# A nanobody at the helices and strand of an antibiotic biosynthesis monooxygenase

The starting design was a 124-residue nanobody (VHH) that sat against helices and an adjoining strand of its target, an antibiotic biosynthesis monooxygenase from Pseudomonadaceae. All structures and binding changes described here were predicted by computation, and none was measured.

Target sequence: MSPSAIAIVRVQAFPGQGSALGAHLNELLDQVRQQPGCQSGELRALAADRWQVQTRWASQADLEAHLSGSKAQQWLGRLGCGELAQGLEFESRSAD

Starting design: AVQLQASGGGFVQPGGSLRLSCAASGFTIVFYIMGWFRQAPGKEREFVSYIGPGGGSTYYEDSVKGRFTISRDNSKNTVYLQMNSLRAEDTATYYCAASNRLRPRFLEEDINYWGQGTQVTVSS

This is the structural model for those sequences.
């Protein structure tokens, strides 16, 4: 049994497009919260053009299954390949 | 300690194939972009390919597109590069790399961990 996991993604919007990115990230979070093992998802503005998505998972295995899925991969492509954002950075840790 | 151990290099004739492996220890690759760079003697290291977390997003440098295939097996904490239709210009030391930053390009400045490399030599 894997311990609980927290995933943090920081996403850099194109200049002037912070609000549009936020709307896309809310849509993403609506989908993520429905994934098996997802316990919560939060969106927080770090700056006018920078966002943080934090999700909590019942286990690391649930997080890994989500990331391997086609929906997660489509979003990573859209956010990381210059379509919706300038880029993103991942972080994960075990929940306390 | 974090390590990326590349293996599977060797000598091969033009038109041949090799499969490189890069096994990670000390961290899980599931949260990382994994990729390959290569460096021929006397040249700058250049991007070859990368694969996103979870394995669905792949990208290739134009000269290898259609010939090389990158894949990952998160359960074995390992990334692979299948190299087909090899040419003399593919001769290089191949380095695997890991980054927690996904951008339109996989840049050396974003790499958290580098492997030591494995030699690929394509010779008539």

Residues are numbered sequentially along each chain, not by an antibody scheme. All three of the binder's recognition loops reached the target. In CDR1, V30 rested on target E64, and F31 lay among target Q60, L63, L67 and S92. In CDR2, the backbones of P53 and G56 hydrogen-bonded to target Q73, while P53 also met target L76 and F90, and Y59 met target C81.

CDR3 ran along the target strand, with N100 and L102 making backbone-to-backbone hydrogen bonds to target F90 and L88, respectively. Between them, binder R101 formed a salt bridge with target E89. Binder L102 also nestled against target L76, G80 and L88, and binder P104 leaned on target C81.

Each new design was made from the best one so far, called the template. Every substitution was in the binder.

## CDR2 and the helix bearing target Q73

When P53→L was introduced into the starting design, predicted binding improved. Leucine kept the backbone hydrogen bond to target Q73 and the packing against target F90, but lost proline's contact with target L76. The contacts alone did not explain the gain. Leucine may have suited the aromatic ring better, or freed the loop from proline's constraint. This design became the template.

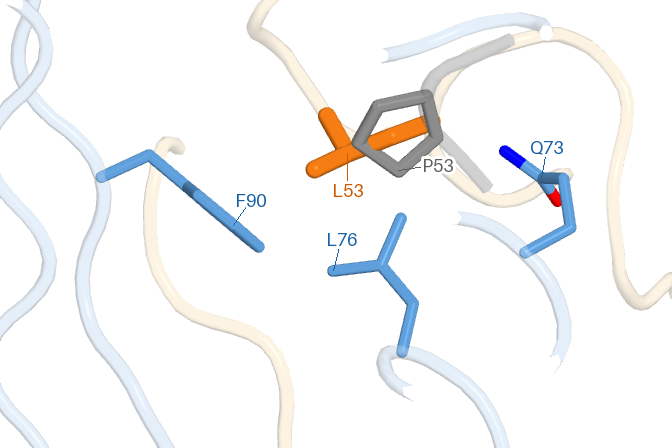
P53→L beside target Q73, L76 and F90, with the old side chain in gray, the new one in orange and target residues in blue. Throughout, dashed lines are the polar contacts of just the one model drawn; the discussion ignores those that don't recur across predictions.

Binding was next computed for the G56→S design, and the result was a loss relative to the template. Glycine had only grazed target Q73 in the template, whereas serine hydrogen-bonded to it. An added hydrogen bond need not help: polar groups must shed water to form it, and this turn may have needed glycine's backbone freedom. G56 was retained.

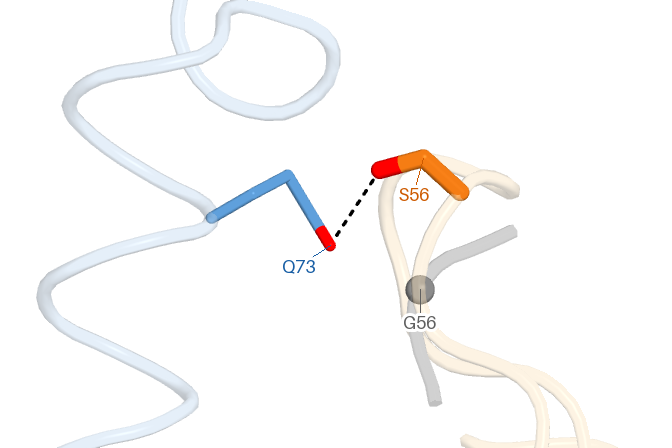
G56→S beside target Q73.

## The target strand and the loops around F90

After N100→H and R103→N, the binder showed a large loss in predicted affinity. N100 had hydrogen-bonded to the backbone of target F90, and R103 had lightly brushed target G80, Q86 and G87. The new design could not be placed reliably on the target, so there were no new contacts to compare. The pair did not reveal each substitution's share of the loss, and neither was kept.

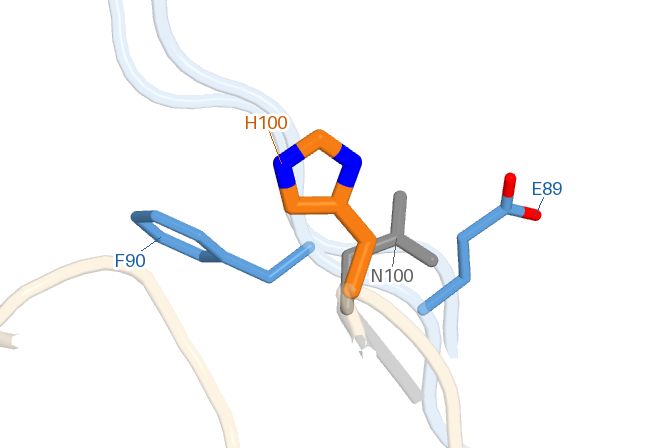
N100→H with target E89 and F90.

Computationally, the binder carrying L53→V and L102→T bound far less favorably than the template. L53 had lain against target F90, and L102 against target G80 and L88, but the variant's binding position was uncertain. Both replacements are shorter and branch close to the backbone, and threonine adds polarity. Either could have spoiled a hydrophobic fit, and both leucines stayed.

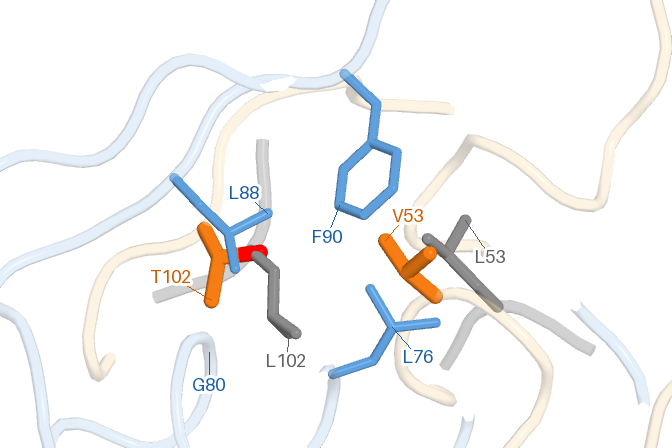
L102→T and L53→V with target L76, G80, L88 and F90.

Introduced into the template, I33→V and R101→L produced essentially no net change in predicted binding. Position 33 lost its faint contact with target F90, while leucine at 101 lay against target E89 as arginine had. Elsewhere, binder N100 gained a hydrogen bond to target E89, and binder L102 reached target L76. A positive charge at 101 appeared dispensable, although the substitutions could have offset each other. The template was unchanged.

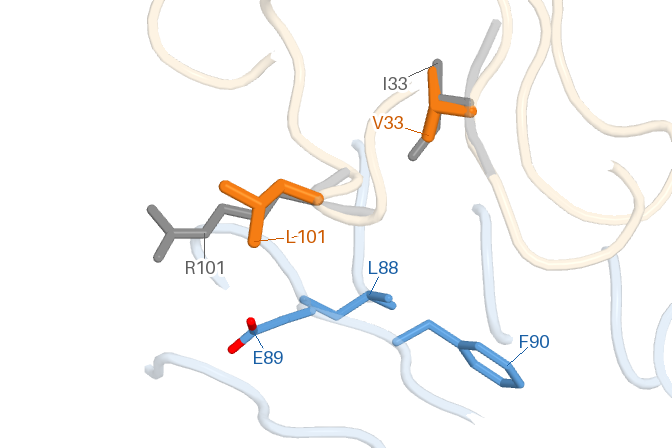
R101→L and I33→V with target L88, E89 and F90.

Applied to the template, N100→M strongly disfavored modelled binding. Asparagine had been hydrogen-bonded to the backbone of target F90, whereas methionine gave no dependable arrangement of the complex. A change at 100 was therefore enough on its own to cause a large loss. A short amide probably suited the strand's exposed backbone in a way that a longer, nonpolar side chain could not. N100 was kept.

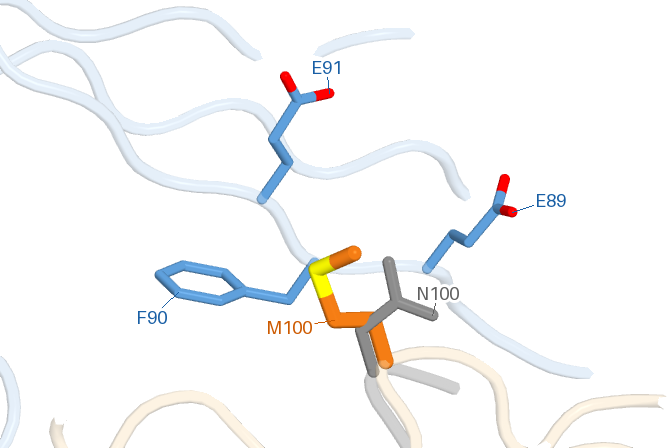
N100→M with target E89, F90 and E91.

When L53→D and G56→A were introduced together, predicted binding declined sharply. L53 had contacted target Q73 and F90, with G56 just reaching Q73, and the variant could not be positioned with confidence. A carboxylate beside a phenyl ring is likely to be costly, and alanine may have restricted the turn, but their effects were not separated. Both were discarded.

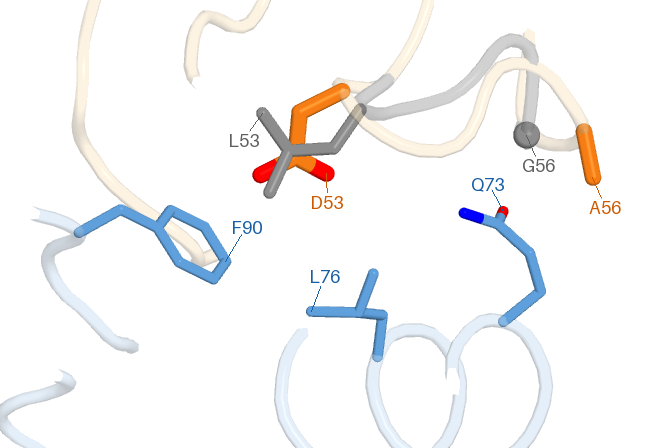
L53→D and G56→A, laid onto the earlier design's pose, with target Q73, L76 and F90.

For the R103→Y design, the computed result was weaker binding than the template's. Arginine had only skimmed target G80, Q86 and G87, while tyrosine settled against Q86 and G87. Closer packing did not make a better design, perhaps because arginine's charge or flexibility was worth more. R103 remained.

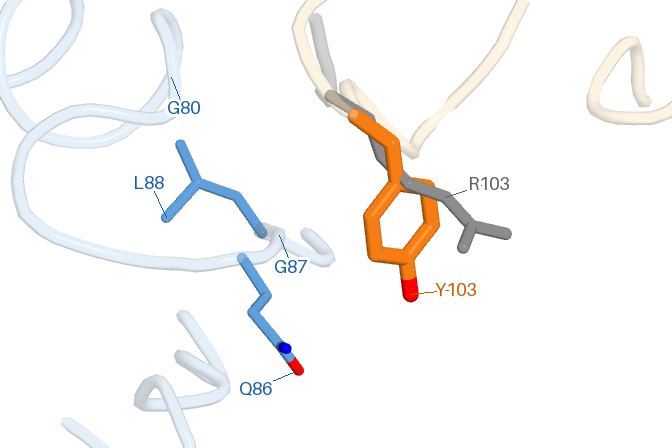
R103→Y with target G80, Q86, G87 and L88.

## The fringe of the interface and its hydrophobic contacts

After I33→L and I111→V, the binder showed a gain in predicted affinity. Position 33 gave up its slight contact with target F90, and position 111 had no steady target contact before or after. Elsewhere, the backbone of binder G54 gained a hydrogen bond to target S68, and binder L102 gained packing against target L76. This suggested an indirect adjustment of the loops, which could not be credited to either substitution alone. Both entered the template.

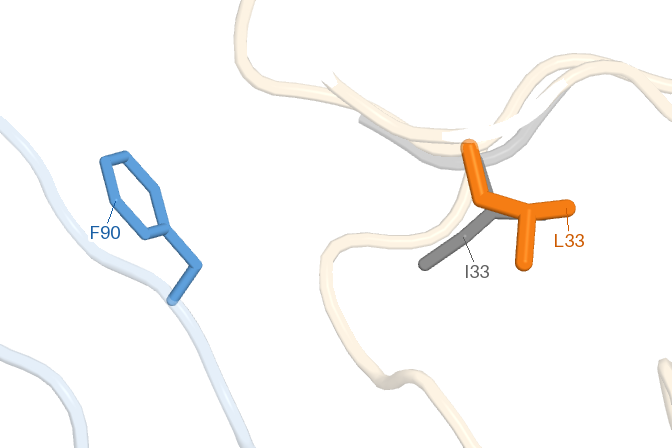
I33→L near target F90.

In the computation, the binder carrying P104→V bound much less favorably than the template. Valine kept proline's contact with target C81 and added a backbone-to-backbone hydrogen bond with target G80, so the contacts did not account for the loss. Proline's ring may have held CDR3 in a shape that fitted the target. P104 stayed.

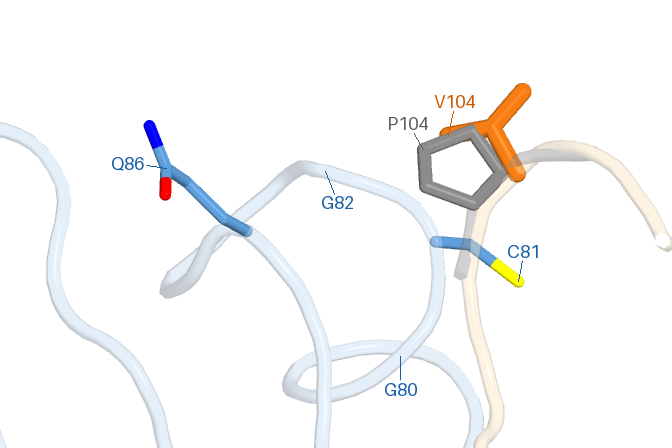
P104→V with target G80, C81, G82 and Q86.

Introduced together, F31→P and L102→M produced a large loss in predicted binding. F31 had spanned target Q60, L63, E64, L67, F90 and S92, of which proline reached only F90. Methionine preserved leucine's contacts with target L76, G80 and L88, including the backbone hydrogen bond. That pattern pointed toward the missing aromatic ring, though a cost from methionine could not be excluded. Neither was carried forward.

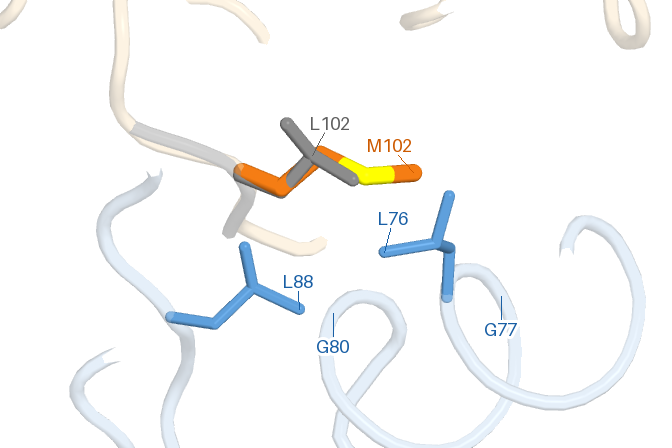
L102→M with target L76, G77, G80 and L88.

Applied to the template, the reversion L53→P strongly disfavored predicted binding. The backbone hydrogen bond to target Q73 survived, but the packing against target F90 disappeared, as did the bond from binder G54 to target S68. Proline had reached F90 in the starting design, so its fit seemed to depend on the surrounding sequence. Leucine was preferred in both settings and was retained.

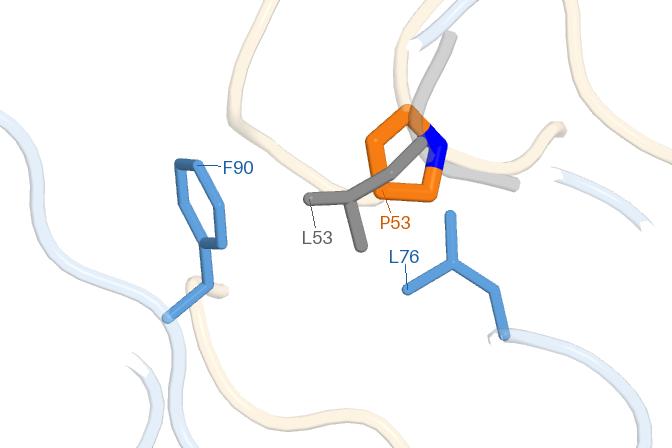
L53→P with target L76 and F90.

When R101→T was introduced, modelled binding declined. Arginine had rested against target E89, whereas threonine made only glancing contact with target L88 and E89. Since leucine had maintained the packing without a charge, threonine's shorter reach was a plausible cause. The template kept R101.

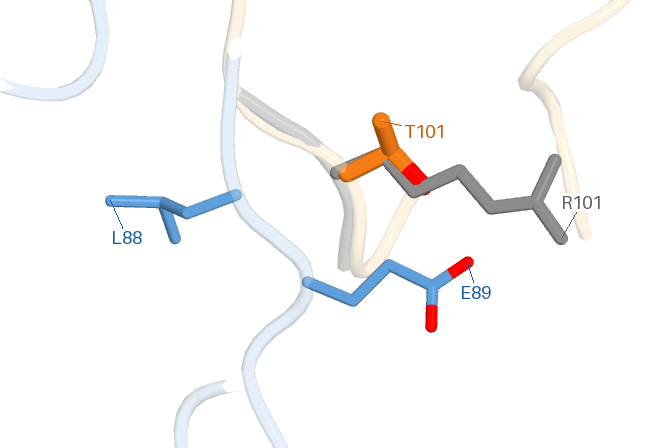
R101→T with target L88 and E89.

Binding was then computed for the L33→T design, and the result was a gain over the template. Neither side chain made steady contact with the target. The hydrogen bond from binder G54 to target S68 was lost, and binder N74, in the framework, bonded to S68 instead. Threonine may have altered how the loops sat, tilting the binder a little, but no direct contact explained the gain. This design became the template.

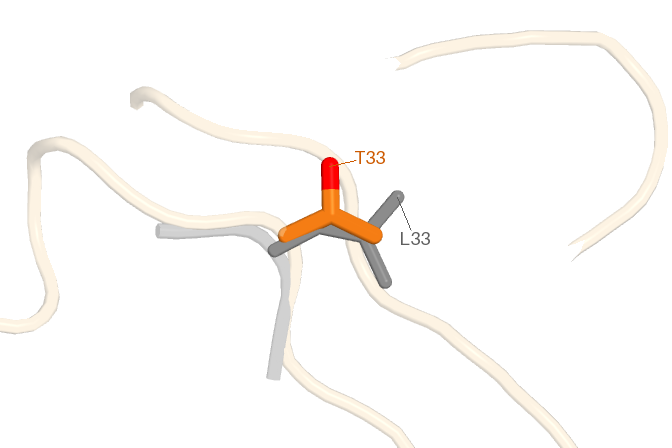
L33→T, with no target residue close enough to be drawn.

## Side chains of CDR3 and CDR1

After L102→W, the binder showed a large loss in predicted affinity. Tryptophan kept the backbone hydrogen bond to target L88 and the packing against target G80 and L88, but touched target G87 in place of L76. Binder P104 came away from target C81, and binder N74 lost its bond to target S68. The bulky ring probably displaced the binder, and a regained salt bridge between binder R101 and target E89 did not compensate. L102 was kept.

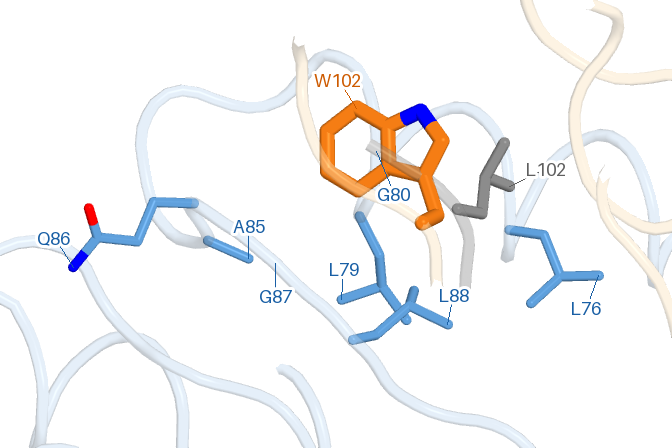
L102→W with target L76, L79, G80, A85, Q86, G87 and L88.

Computationally, the binder carrying R103→N alone bound less favorably than the template. Like arginine, asparagine brushed target G80, Q86 and G87, and it also just reached target L88. These faint contacts offered little explanation, although asparagine, like tyrosine, removed a positive charge. The substitution was dropped.

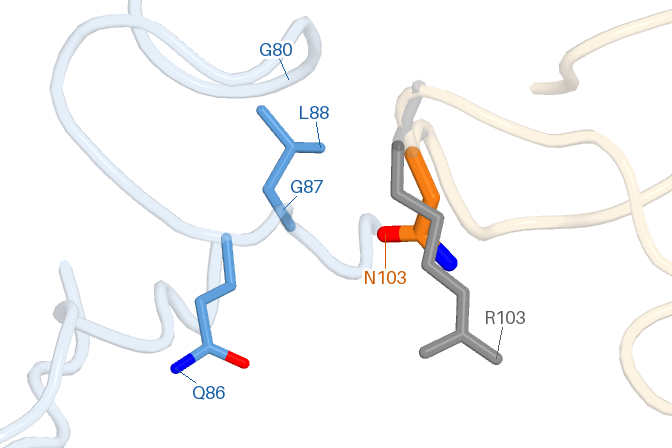
R103→N with target G80, Q86, G87 and L88.

Introduced into the template, R101→Q produced no appreciable change in predicted binding. Glutamine lay against target E89 as arginine had. Together with the leucine and threonine designs, this suggested that reaching E89 mattered more than complementing its charge. The template stayed as it was.

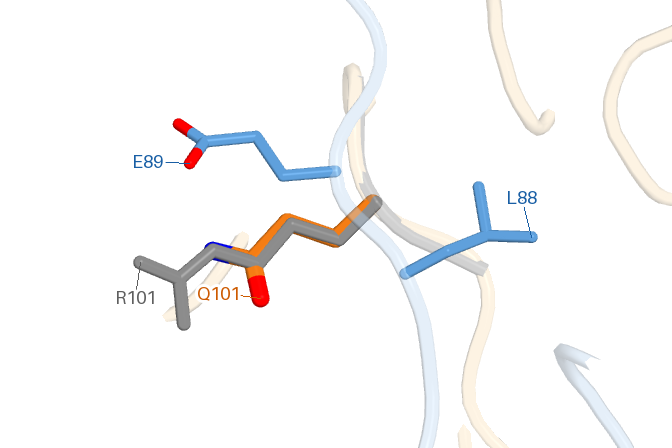
R101→Q with target L88 and E89.

Applied to the template, F31→V disfavored modelled binding. Valine held on to target F90 but lost target Q60, L63, E64, L67 and S92, as proline had. Here the substitution stood alone, supporting the inference that hydrophobicity was not enough and that a broad ring helped bridge helix and strand. F31 was retained.

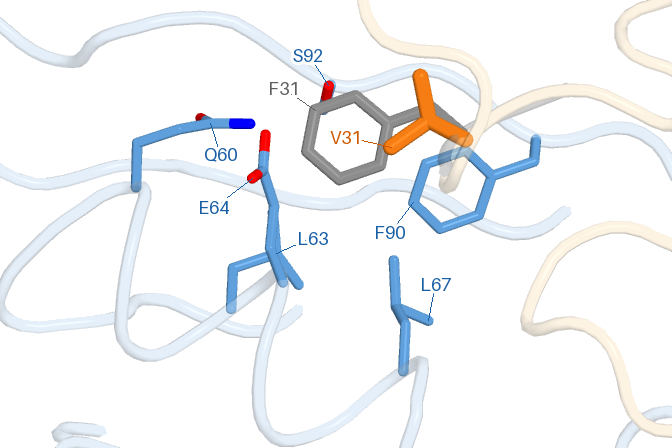
F31→V with target Q60, L63, E64, L67, F90 and S92.

When R103→Q was introduced, predicted binding fell steeply. Glutamine made the same light contacts as arginine with target G80, Q86 and G87, leaving the loss unexplained. Every replacement tried here was uncharged, so arginine may have contributed through longer-range electrostatics or by supporting its own loop. R103 stayed.

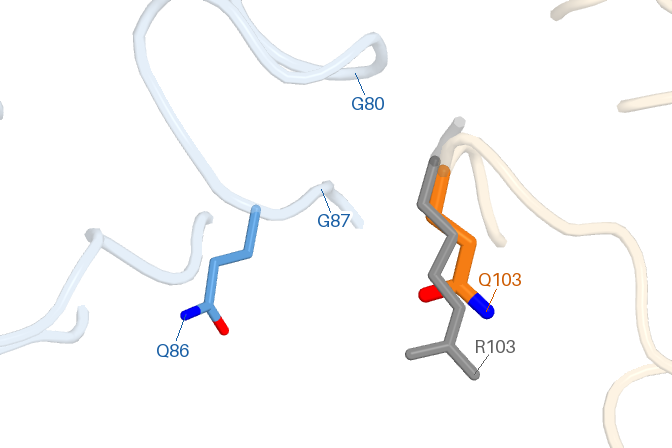
R103→Q with target G80, Q86 and G87.

## The interface as a whole

The best design overall carried P53→L, I111→V and I33→T, the last reached by way of leucine. Its predicted binding was far better than that of the starting design, and its interface was modelled with confidence.

Final design: AVQLQASGGGFVQPGGSLRLSCAASGFTIVFYTMGWFRQAPGKEREFVSYIGLGGGSTYYEDSVKGRFTISRDNSKNTVYLQMNSLRAEDTATYYCAASNRLRPRFLEEDVNYWGQGTQVTVSS

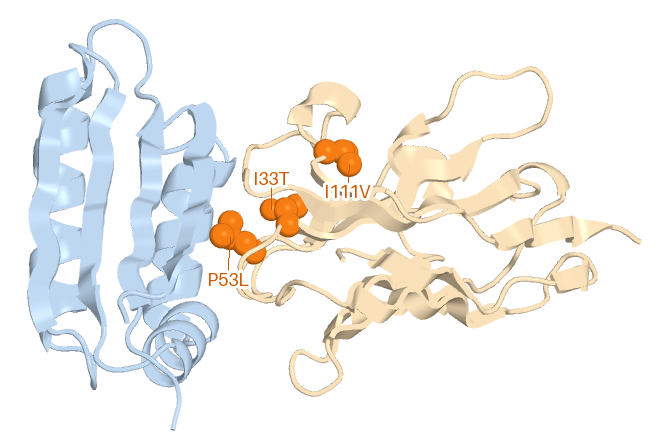
The final complex, with the target in pale blue, the binder in pale orange and the side chains that differ from the start as orange spheres.

Against this target, the predictions favored a binder whose CDR3 paired with the strand backbone at target L88 and F90. They preferred asparagine at binder position 100, leucine at 102 to fit among target L76, G80 and L88, and proline at 104 beside target C81. Binder position 101 seemed to need enough length to lie against target E89, with glutamine serving about as well as arginine. At 103, arginine outperformed every alternative tried despite its slight contact.

On the helical side, the predictions favored a broad aromatic side chain at binder position 31, leucine at 53 against target F90, and glycine at 56, with the CDR2 backbone hydrogen-bonding to target Q73. Behind the contact surface, threonine was the best residue tried at binder position 33, while valine at 111 was never assessed alone.

The predictions argued against shortening binder residues 31 or 101, enlarging 102 to tryptophan, restoring proline at 53, or replacing G56, N100, R103 or P104 with the residues tried. They also gave no reason to chase an extra hydrogen bond or salt bridge for its own sake. The designs they favored kept the backbone pairing with the strand and the well-fitted hydrophobic side chains around it.